# Fitting an antibody to an acidic, partly hydrophobic protein surface

A surface that mixes carboxylates with hydrophobic side chains poses an awkward problem: a binder must cover the greasy parts without stripping water from charges it cannot compensate. The target here, the Pathogenicity locus protein from Pseudomonadota, presented such a surface to an antibody Fv. All structures and effects on binding described below were inferred by computation, and none was measured.

Target sequence: MAFSDLERDALLSVKGVGPTVIKRFEEIGIDSFSDLAVHRADEIAEMVAAMLQTTCWKNSPQAKSAIAAAIARAQQGL

Starting Fv: VH: QVQLVQSGAEVKKPGSSVKVSCKASGGDIDIARIHWVRQAPGQGLEWIGRIRFVSDSTNYNQKFKGRATITADKSTSTAYMELSSLRSEDTAVYYCARGTGLLTLVLIYWGQGTLVTVSS VL: QIQLTQSPSSLSASVGDRVTITCSASSSSYNLYWYQQKPGKAPKAWIYYITNLVSGVPSRFSGSGSGTDYTLTISSLQPEDFATYYCQQYKSGLSTFGGGTKVEIK

Here is the predicted structure of the unmutated complex.
């Protein structure tokens, strides 16, 4: 299952959140606002870094900022 | 520490239903996903589906869609799997399983298993 | 839908042998895991994200993968390694197990 069309559209309007960021969320098993909203940005960055076996997401201010903004958007609901 | 404790063995007749429980303790229940996996005697592992405690959202193996119902009760930290229209080939050990906070999709913790026997 | 073909279904090997088990998926995913199971016991997570050993797994085990083909290798088989090994893949909200590979003593 993936983010709904409404959730996906809402996420795509968040600065720094494009199709690749949303794909990474879904790949680590986060595919709804209710699931995204309960995480911290550092947790998600670490999960993606572990999956990709790289530190790029942990060390990128842009990635961390995008993740934090996506979480905040999810906490607001639709 | 995370523990998953399942309900006891059951003997069922064809055409009936069974509901297996899985009580979770330890860890962060808000991010927990409970998976159900079965194994018929002498056979391999078969994923049935999973539920997220936070949202009650479910995904099912298409083979079981229409017969399996996975639910959760956050107040008791318990997940349930109900399988209806039982047949003899549903005889299996049924497991619940979950991951950790950083490895949510890897089945690290397993319940002890619940033997369900379907026979006339 | 995900299909995982695991081969061989069984093999016989001696202590000290190098053993390779393969898992072929219908599509690629980073979410490819391996489990070890001994008779009468629940499976144990063994390898996650294709190559990473679960804590406590001996270093003689390794995982690799490219595209849709994945392997579990035991460099020098030990008596405690006789078990059945399963691959698992998660993609698009769905999970699937391979058919398993039983590793037996020769």
């Amino acid at each position: 299952m993936a983010f709904s069309d409404l959730e996906r559209d809402a996420l795509l309007s968040v600065k720094g959140v494009g199709p690749t960021v949303i794909k990474r969320f879904e790949e680590i098993g986060i595919d709804s606002f209710s699931d995204l909203a309960v995480h911290r940005a550092d947790e998600i960055a670490e999960m993606v870094a572990a999956m990709l076996q790289t530190t790029c997401w942990k060390n990128s201010p842009q990635a961390k900022s995008a993740i934090a903004a996506a979480i905040a958007r999810a906490q607001q609901g639709l | 520490q995370v523990q998953l404790v399942q309900s006891g063995a059951e003997v069922k007749k064809p055409g009936s239903s069974v509901k297996v429980s899985c009580k979770a303790s330890g860890g962060d229940i808000d991010i927990a996903r409970i998976h159900w996996v079965r194994q018929a005697p002498g056979q391999g592992l078969e994923w049935i589906g999973r539920i997220r405690f936070v949202s009650d959202s479910t995904n099912y193996n298409q083979k079981f869609k229409g017969r399996a119902t996975i639910t959760a009760d956050k107040s008791t930290s318990t997940a349930y799997m109900e399988l209806s229209s039982l047949r003899s080939e549903d005889t299996a050990v049924y497991y619940c399983a979950r991951g950790t906070g950083l490895l949510t999709l890897v089945l690290i913790y397993w319940g002890q298993g619940t033997l369900v026997t379907v026979s006339s | 839908q995900i299909q995982l073909t695991q081969s061989p279904s069984s093999l016989s090997a001696s202590v000290g042998d190098r053993v390779t088990i393969t898992c072929s998926a219908s599509s690629s995913s980073y979410n490819l895991y391996w489990y070890q199971q001994k008779p009468g016991k629940a499976p144990k997570a063994w390898i996650y994200y294709i190559t990473n050993l679960v804590s406590g797994v001996p270093s003689r085990f390794s995982g690799s993968g490219s595209g849709t083909d994945y392997t579990l290798t035991i460099s020098s088989l030990q008596p405690e390694d006789f078990a059945t090994y399963y691959c698992q893949q998660y993609k698009s909200g769905l999970s699937t197990f391979g058919g398993g590979t039983k590793v037996e003593i020769k």

HC and LC mark the antibody's heavy and light chains, each numbered sequentially, and residues without a chain label belong to the target. Each mutant was made from, and compared with, the best variant so far, called the working design. At first that was the starting Fv, which could not be placed reliably on the target.

## HC T100P

The HC T100P swap in CDR-H3 came out behind in the prediction. Proline restricts the backbone and removes an amide hydrogen, but neither version docked convincingly, so no contact could explain the result.

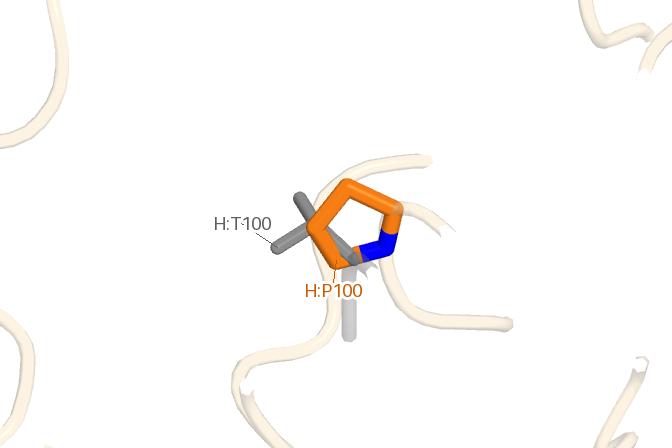
HC T100P, with the old side chain gray and the new one orange; target residues, blue in other close-ups, are too distant to appear. Each close-up shows one of several predicted models, with close polar atoms joined by dashes; a bond that most other predictions lack is treated as absent in the text.

## LC N31Y

LC N31Y, in CDR-L1, also fell behind. A small amide became a bulky phenol, and the antibody's position remained too uncertain to say why that hurt.

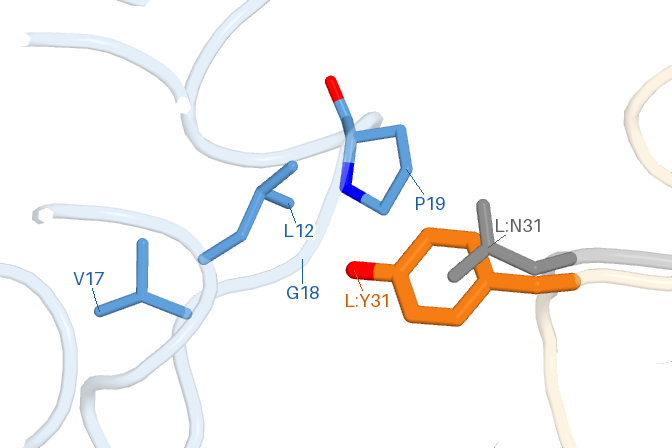
LC N31Y near target L12, V17, G18 and P19, with the old binder laid onto the new pose.

## LC Y90N

The prediction put LC Y90N behind the starting Fv. Trading this CDR-L3 ring for an amide left the binding mode unresolved, with no contacts to interpret.

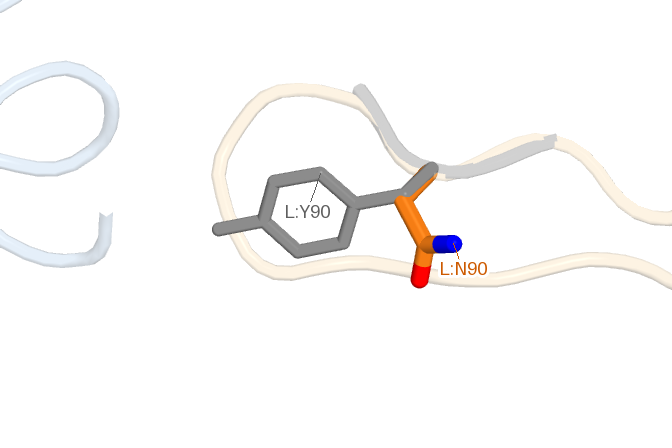
LC Y90N, with the old binder laid onto the new pose and no target residue close enough to draw.

## LC Y49F and LC N52D

Together, LC Y49F and LC N52D came out behind. CDR-L2 lost a hydroxyl and gained a negative charge, but there was still no trustworthy complex, and neither swap could be blamed individually. The starting Fv remained the working design.

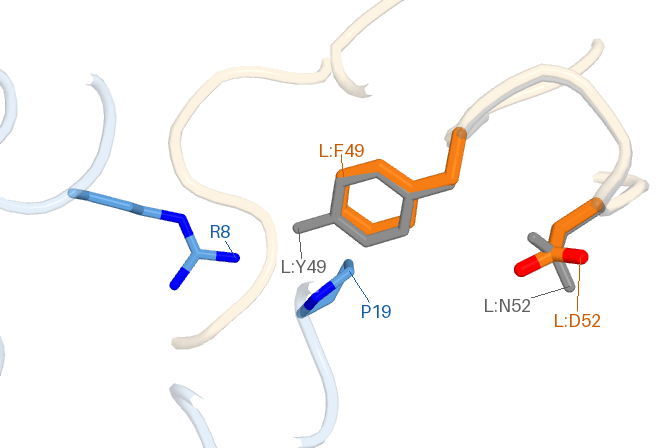
LC Y49F and LC N52D with target R8 and P19, the old binder superimposed on the new pose.

## HC R52K

HC R52K, in CDR-H2, came out far ahead in the prediction and became the working design. With arginine the antibody had no well-defined placement. With lysine it settled onto the target, the new side chain forming salt bridges with D31 and D35, lying against D35 and hydrogen bonding to the G29 backbone.

Both residues are positive, so the difference probably lay in shape. Lysine's compact ammonium group may have fitted between these carboxylates where a broad, flat guanidinium could not.

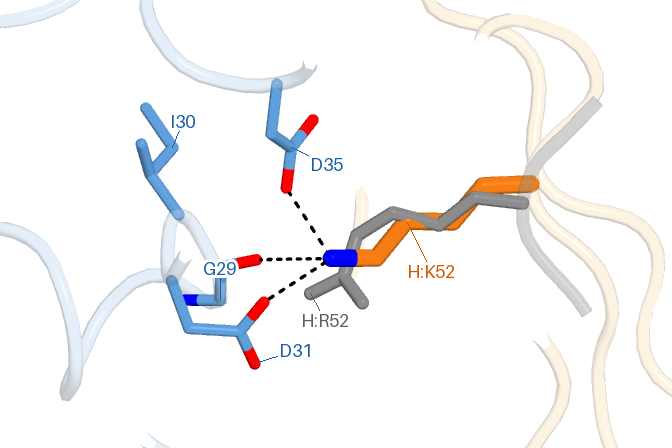
HC R52K with target G29, I30, D31 and D35.

## LC Y30R and LC Y90T

The mutant combining LC Y30R and LC Y90T finished about level and was not kept. In CDR-L1, LC Y30 had rested against E27, M51 and L52; arginine gave up E27, kept the others and hydrogen bonded to the M51 backbone. LC T90 lost the tyrosine's contact with G29.

Elsewhere, HC T104 gained a hydrogen bond to the I28 backbone, while HC K52 lost its bond to G29. The gains and losses may have cancelled.

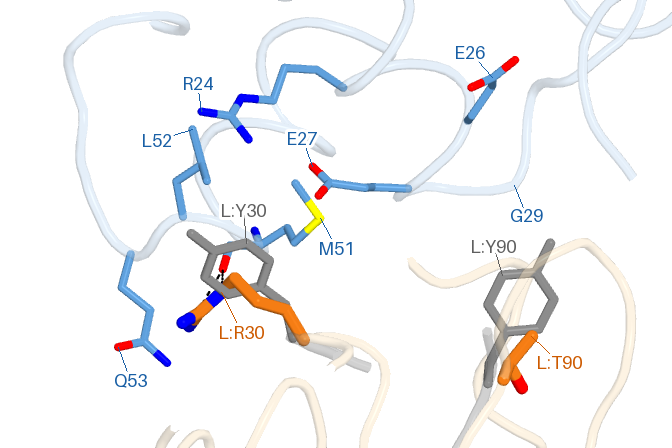
LC Y30R and LC Y90T with target E26, E27, G29, M51 and L52.

## HC I31Q and LC Y30M

HC I31Q with LC Y30M left the prediction essentially unchanged, and the working design stood. In CDR-H1, glutamine preserved the isoleucine's packing against H39 and added hydrogen bonds to E43 and the V38 backbone. LC M30 held M51 but let go of E27 and L52. The bond from HC T104 to I28 appeared again, and HC V54 lost touch with V38.

New hydrogen bonds brought no net gain here, perhaps because polar groups must give up water to make them, or because lost packing offset them.

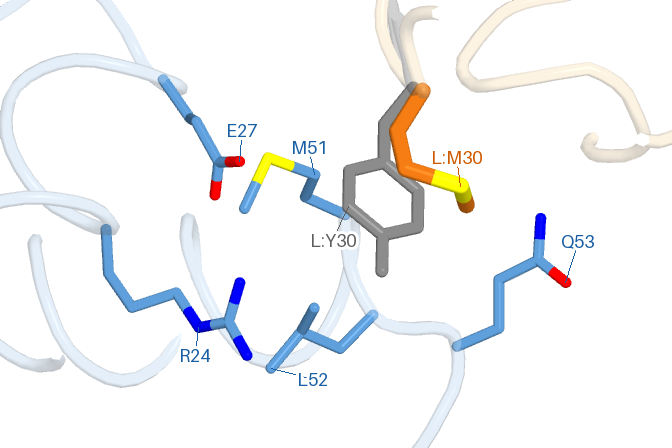
LC Y30M with target R24, E27, M51, L52 and Q53.

## HC R33Y

With HC R33Y, the design dropped far behind. This CDR-H1 arginine had formed a salt bridge with D35 and lain against G29, hydrogen bonding to its backbone. With tyrosine, the antibody could no longer be placed with confidence. A neutral ring cannot replace an ion pair, which suggests that the arginine helped anchor the complex.

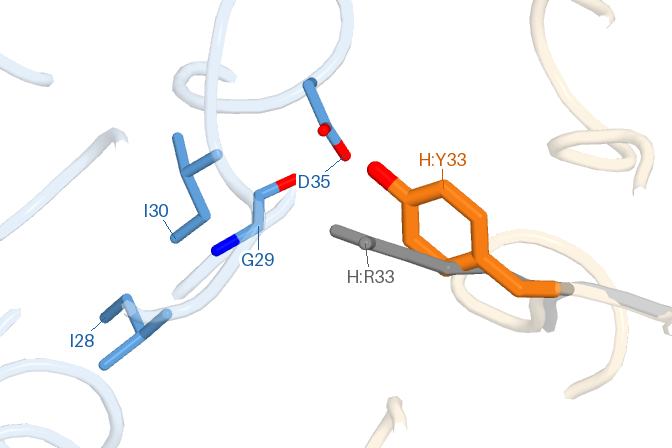
HC R33Y laid onto the earlier design's pose, with target I28, G29, I30 and D35.

## HC D56G

HC D56G came out behind in the prediction. Neither residue made a lasting target contact, yet HC R33 lost its packing against G29, HC K52 its bond to G29, and HC V54 its contact with V38. LC N52 gained a hydrogen bond to the A50 backbone. Glycine may have loosened CDR-H2 and so disturbed the interface indirectly.

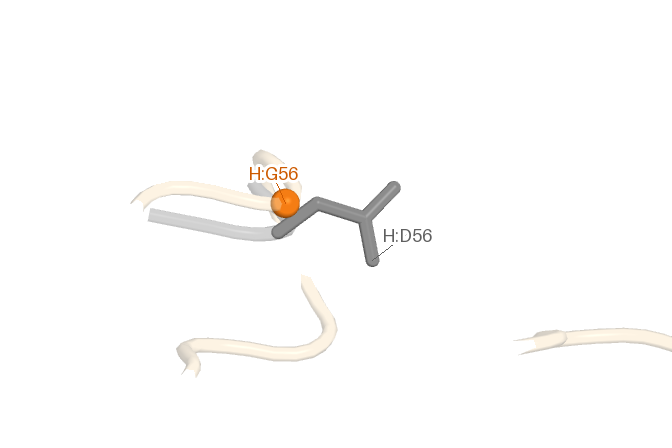
HC D56G, with no target residue near enough to show.

## LC Y30A and LC Y90F

Pairing LC Y30A with LC Y90F put the mutant far behind. Alanine retained only M51 among the tyrosine's partners, and LC F90 no longer held G29. HC R33's packing and HC K52's bond at G29 also went, although HC T104 bonded to the I28 backbone. Thinner contact around G29 may have contributed, but the effects of the swaps could not be separated.

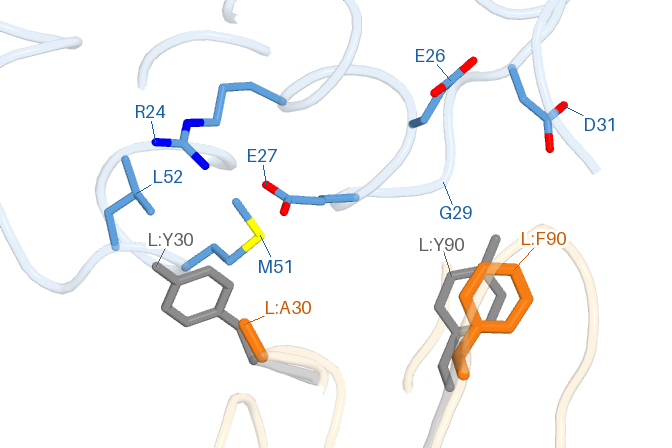
LC Y30A and LC Y90F with target E27, G29, D31, M51 and L52.

## LC Y49L

LC Y49L landed far behind the working design. The tyrosine had packed against A50 and M51 while its backbone hydrogen bonded to Q53; with leucine, no dependable docking remained. Leucine has the same backbone groups, so the likelier loss was the broad ring covering the end of this target helix.

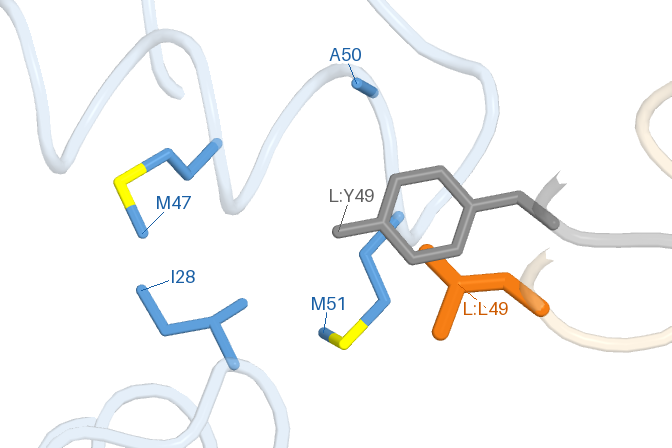
LC Y49L with target I28, M47, A50 and M51.

## HC S55D and HC G101D

HC S55D and HC G101D together came out ahead in the prediction, and both were carried forward. In CDR-H2, serine had only grazed S34, whereas aspartate packed against it and hydrogen bonded to S32 and S34. In CDR-H3, HC D101 merely brushed M47, as glycine had.

Carboxylates are good acceptors for serine hydroxyls, which could explain why added negative charge suited an acidic target. The contacts point toward HC D55, but neither swap was tested alone.

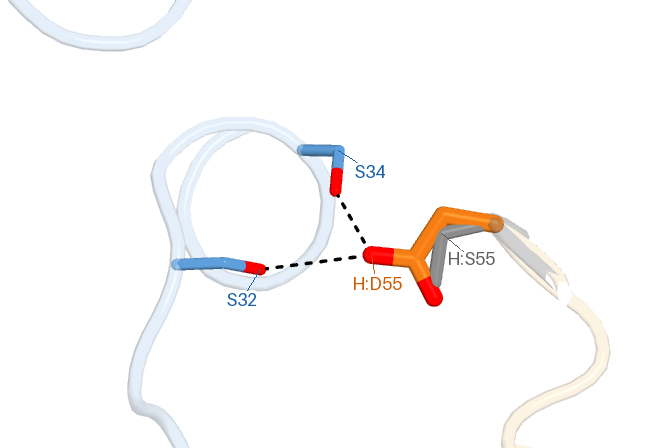
HC S55D with target S32 and S34.

## LC Y30P

LC Y30P ran about even with the new working design and was not adopted. Proline kept the contact with M51 and lost those with E27 and L52, so the aromatic ring appeared dispensable.

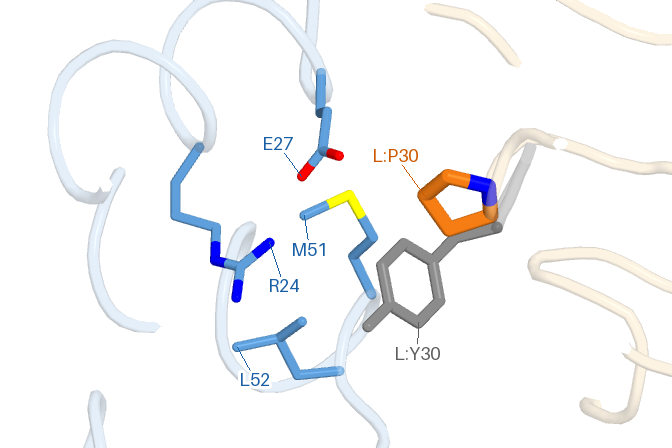
LC Y30P with target R24, E27, M51 and L52.

## LC Y30V

The prediction placed LC Y30V far behind. Valine kept E27 and M51 but lost L52, and HC N59 parted from M1. These contacts do not explain the drop, since proline had surrendered more at this position without penalty. Valine's branching next to the backbone might have disfavored the loop's shape, though that is conjecture.

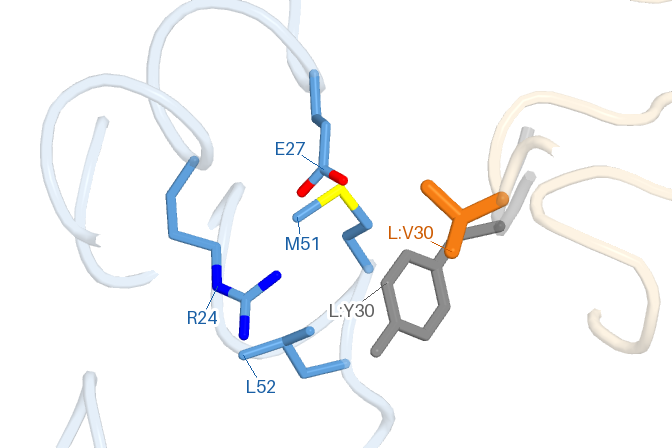
LC Y30V with target R24, E27, M51 and L52.

## HC V54L

HC V54L, in CDR-H2, came out behind. Valine had sat against D35 and V38; leucine kept V38 but exchanged D35 for S34. Meanwhile HC D55 lost its packing against S34, and HC K52 its bond to G29. The longer side chain probably crowded its neighbors in a closely fitted loop.

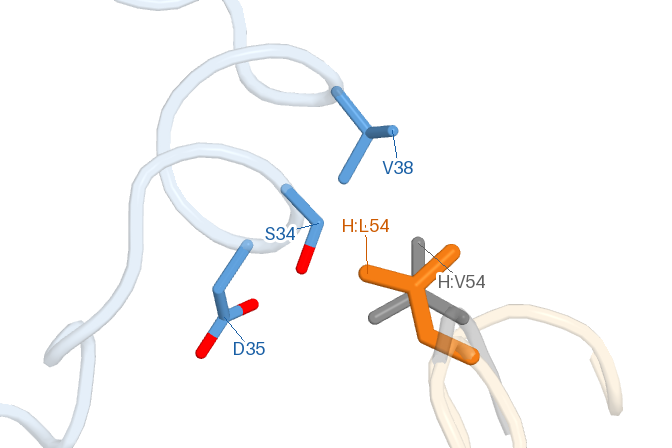
HC V54L with target S34, D35 and V38.

## HC T104L

The HC T104L swap in CDR-H3 moved ahead in the prediction and joined the working design. Threonine had hydrogen bonded to the I28 backbone, whereas leucine nestled against I30, H39 and M47. Covering this largely hydrophobic patch was apparently worth more than the polar bond it replaced.

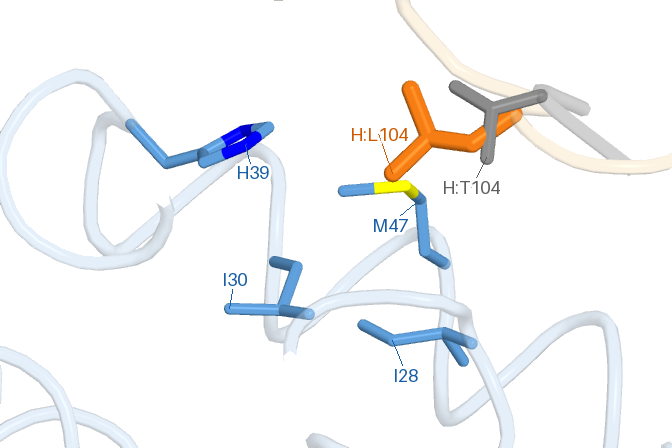
HC T104L with target I28, I30, H39 and M47.

## LC S92W

LC S92W, in CDR-L3, came out neither ahead nor behind and was left out. Serine had scarcely reached M1, while tryptophan made a backbone-to-backbone hydrogen bond with it. That bond did not use the indole ring, and a chain terminus may be too mobile to offer much.

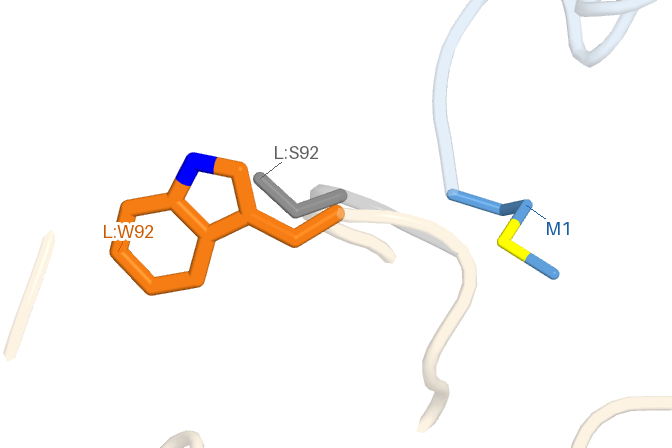
LC S92W with target M1.

## LC Y90S

LC Y90S made no appreciable difference to the prediction, so the working design stayed as it was. By then the tyrosine only skimmed E26, E27, G29 and D31, and serine made no persistent contact. There was seemingly little to lose.

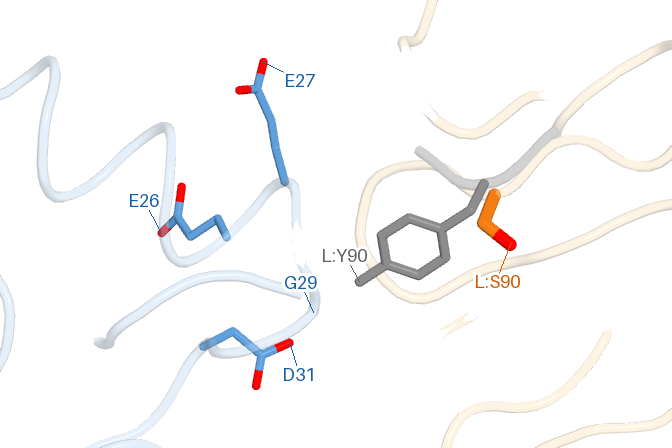
LC Y90S with target E26, E27, G29 and D31.

## HC R52K, HC S55D, HC G101D and HC T104L together

The best design overall carried these four swaps with an unchanged LC. It came out far ahead of the starting Fv in the prediction, with a confidently modelled interface.

Final Fv: VH: QVQLVQSGAEVKKPGSSVKVSCKASGGDIDIARIHWVRQAPGQGLEWIGRIKFVDDSTNYNQKFKGRATITADKSTSTAYMELSSLRSEDTAVYYCARGTDLLLLVLIYWGQGTLVTVSS VL: QIQLTQSPSSLSASVGDRVTITCSASSSSYNLYWYQQKPGKAPKAWIYYITNLVSGVPSRFSGSGSGTDYTLTISSLQPEDFATYYCQQYKSGLSTFGGGTKVEIK

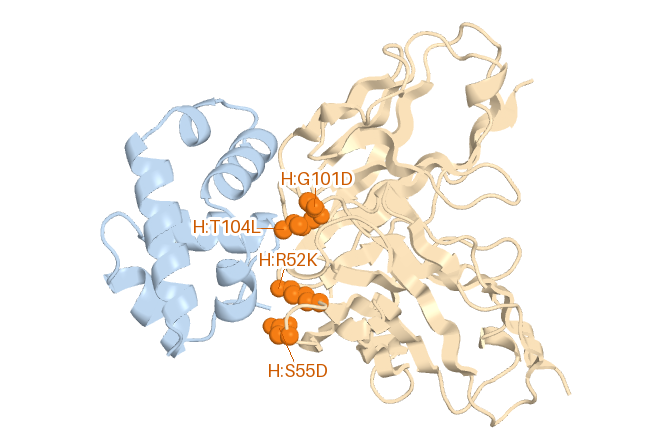
The whole final complex, with the target pale blue, the binder pale orange and side chains that differ from the start as orange spheres.

## What this target wants from a binder

The predictions favor well-placed positive charge at the acidic patch: lysine at HC 52 for D31 and D35, and arginine at HC 33 for D35 and the G29 backbone. Beside them, they favor a compact valine at HC 54 against V38. Aspartate at HC 55 offers S34 a hydrogen bond acceptor, though its predicted benefit was seen only together with HC D101.

On the hydrophobic part, they favor leucine at HC 104 against I30, H39 and M47, and tyrosine at LC 49 over A50 and M51. HC L102 and HC L105 extended this packing in the model but were never varied. Around the edges, HC D30 and HC I31 lay against V38, while LC N31 and LC T51 hydrogen bonded to the E27 backbone and to Q53, respectively.

The predictions argue against arginine at HC 52, tyrosine at HC 33, leucine at HC 54 or LC 49, and glycine at HC 56. LC 90 accepted serine and LC 92 tryptophan, without gain. LC 30 tolerated proline but not valine, so tyrosine remains a reasonable choice there, and a replacement cannot be judged by its contacts alone.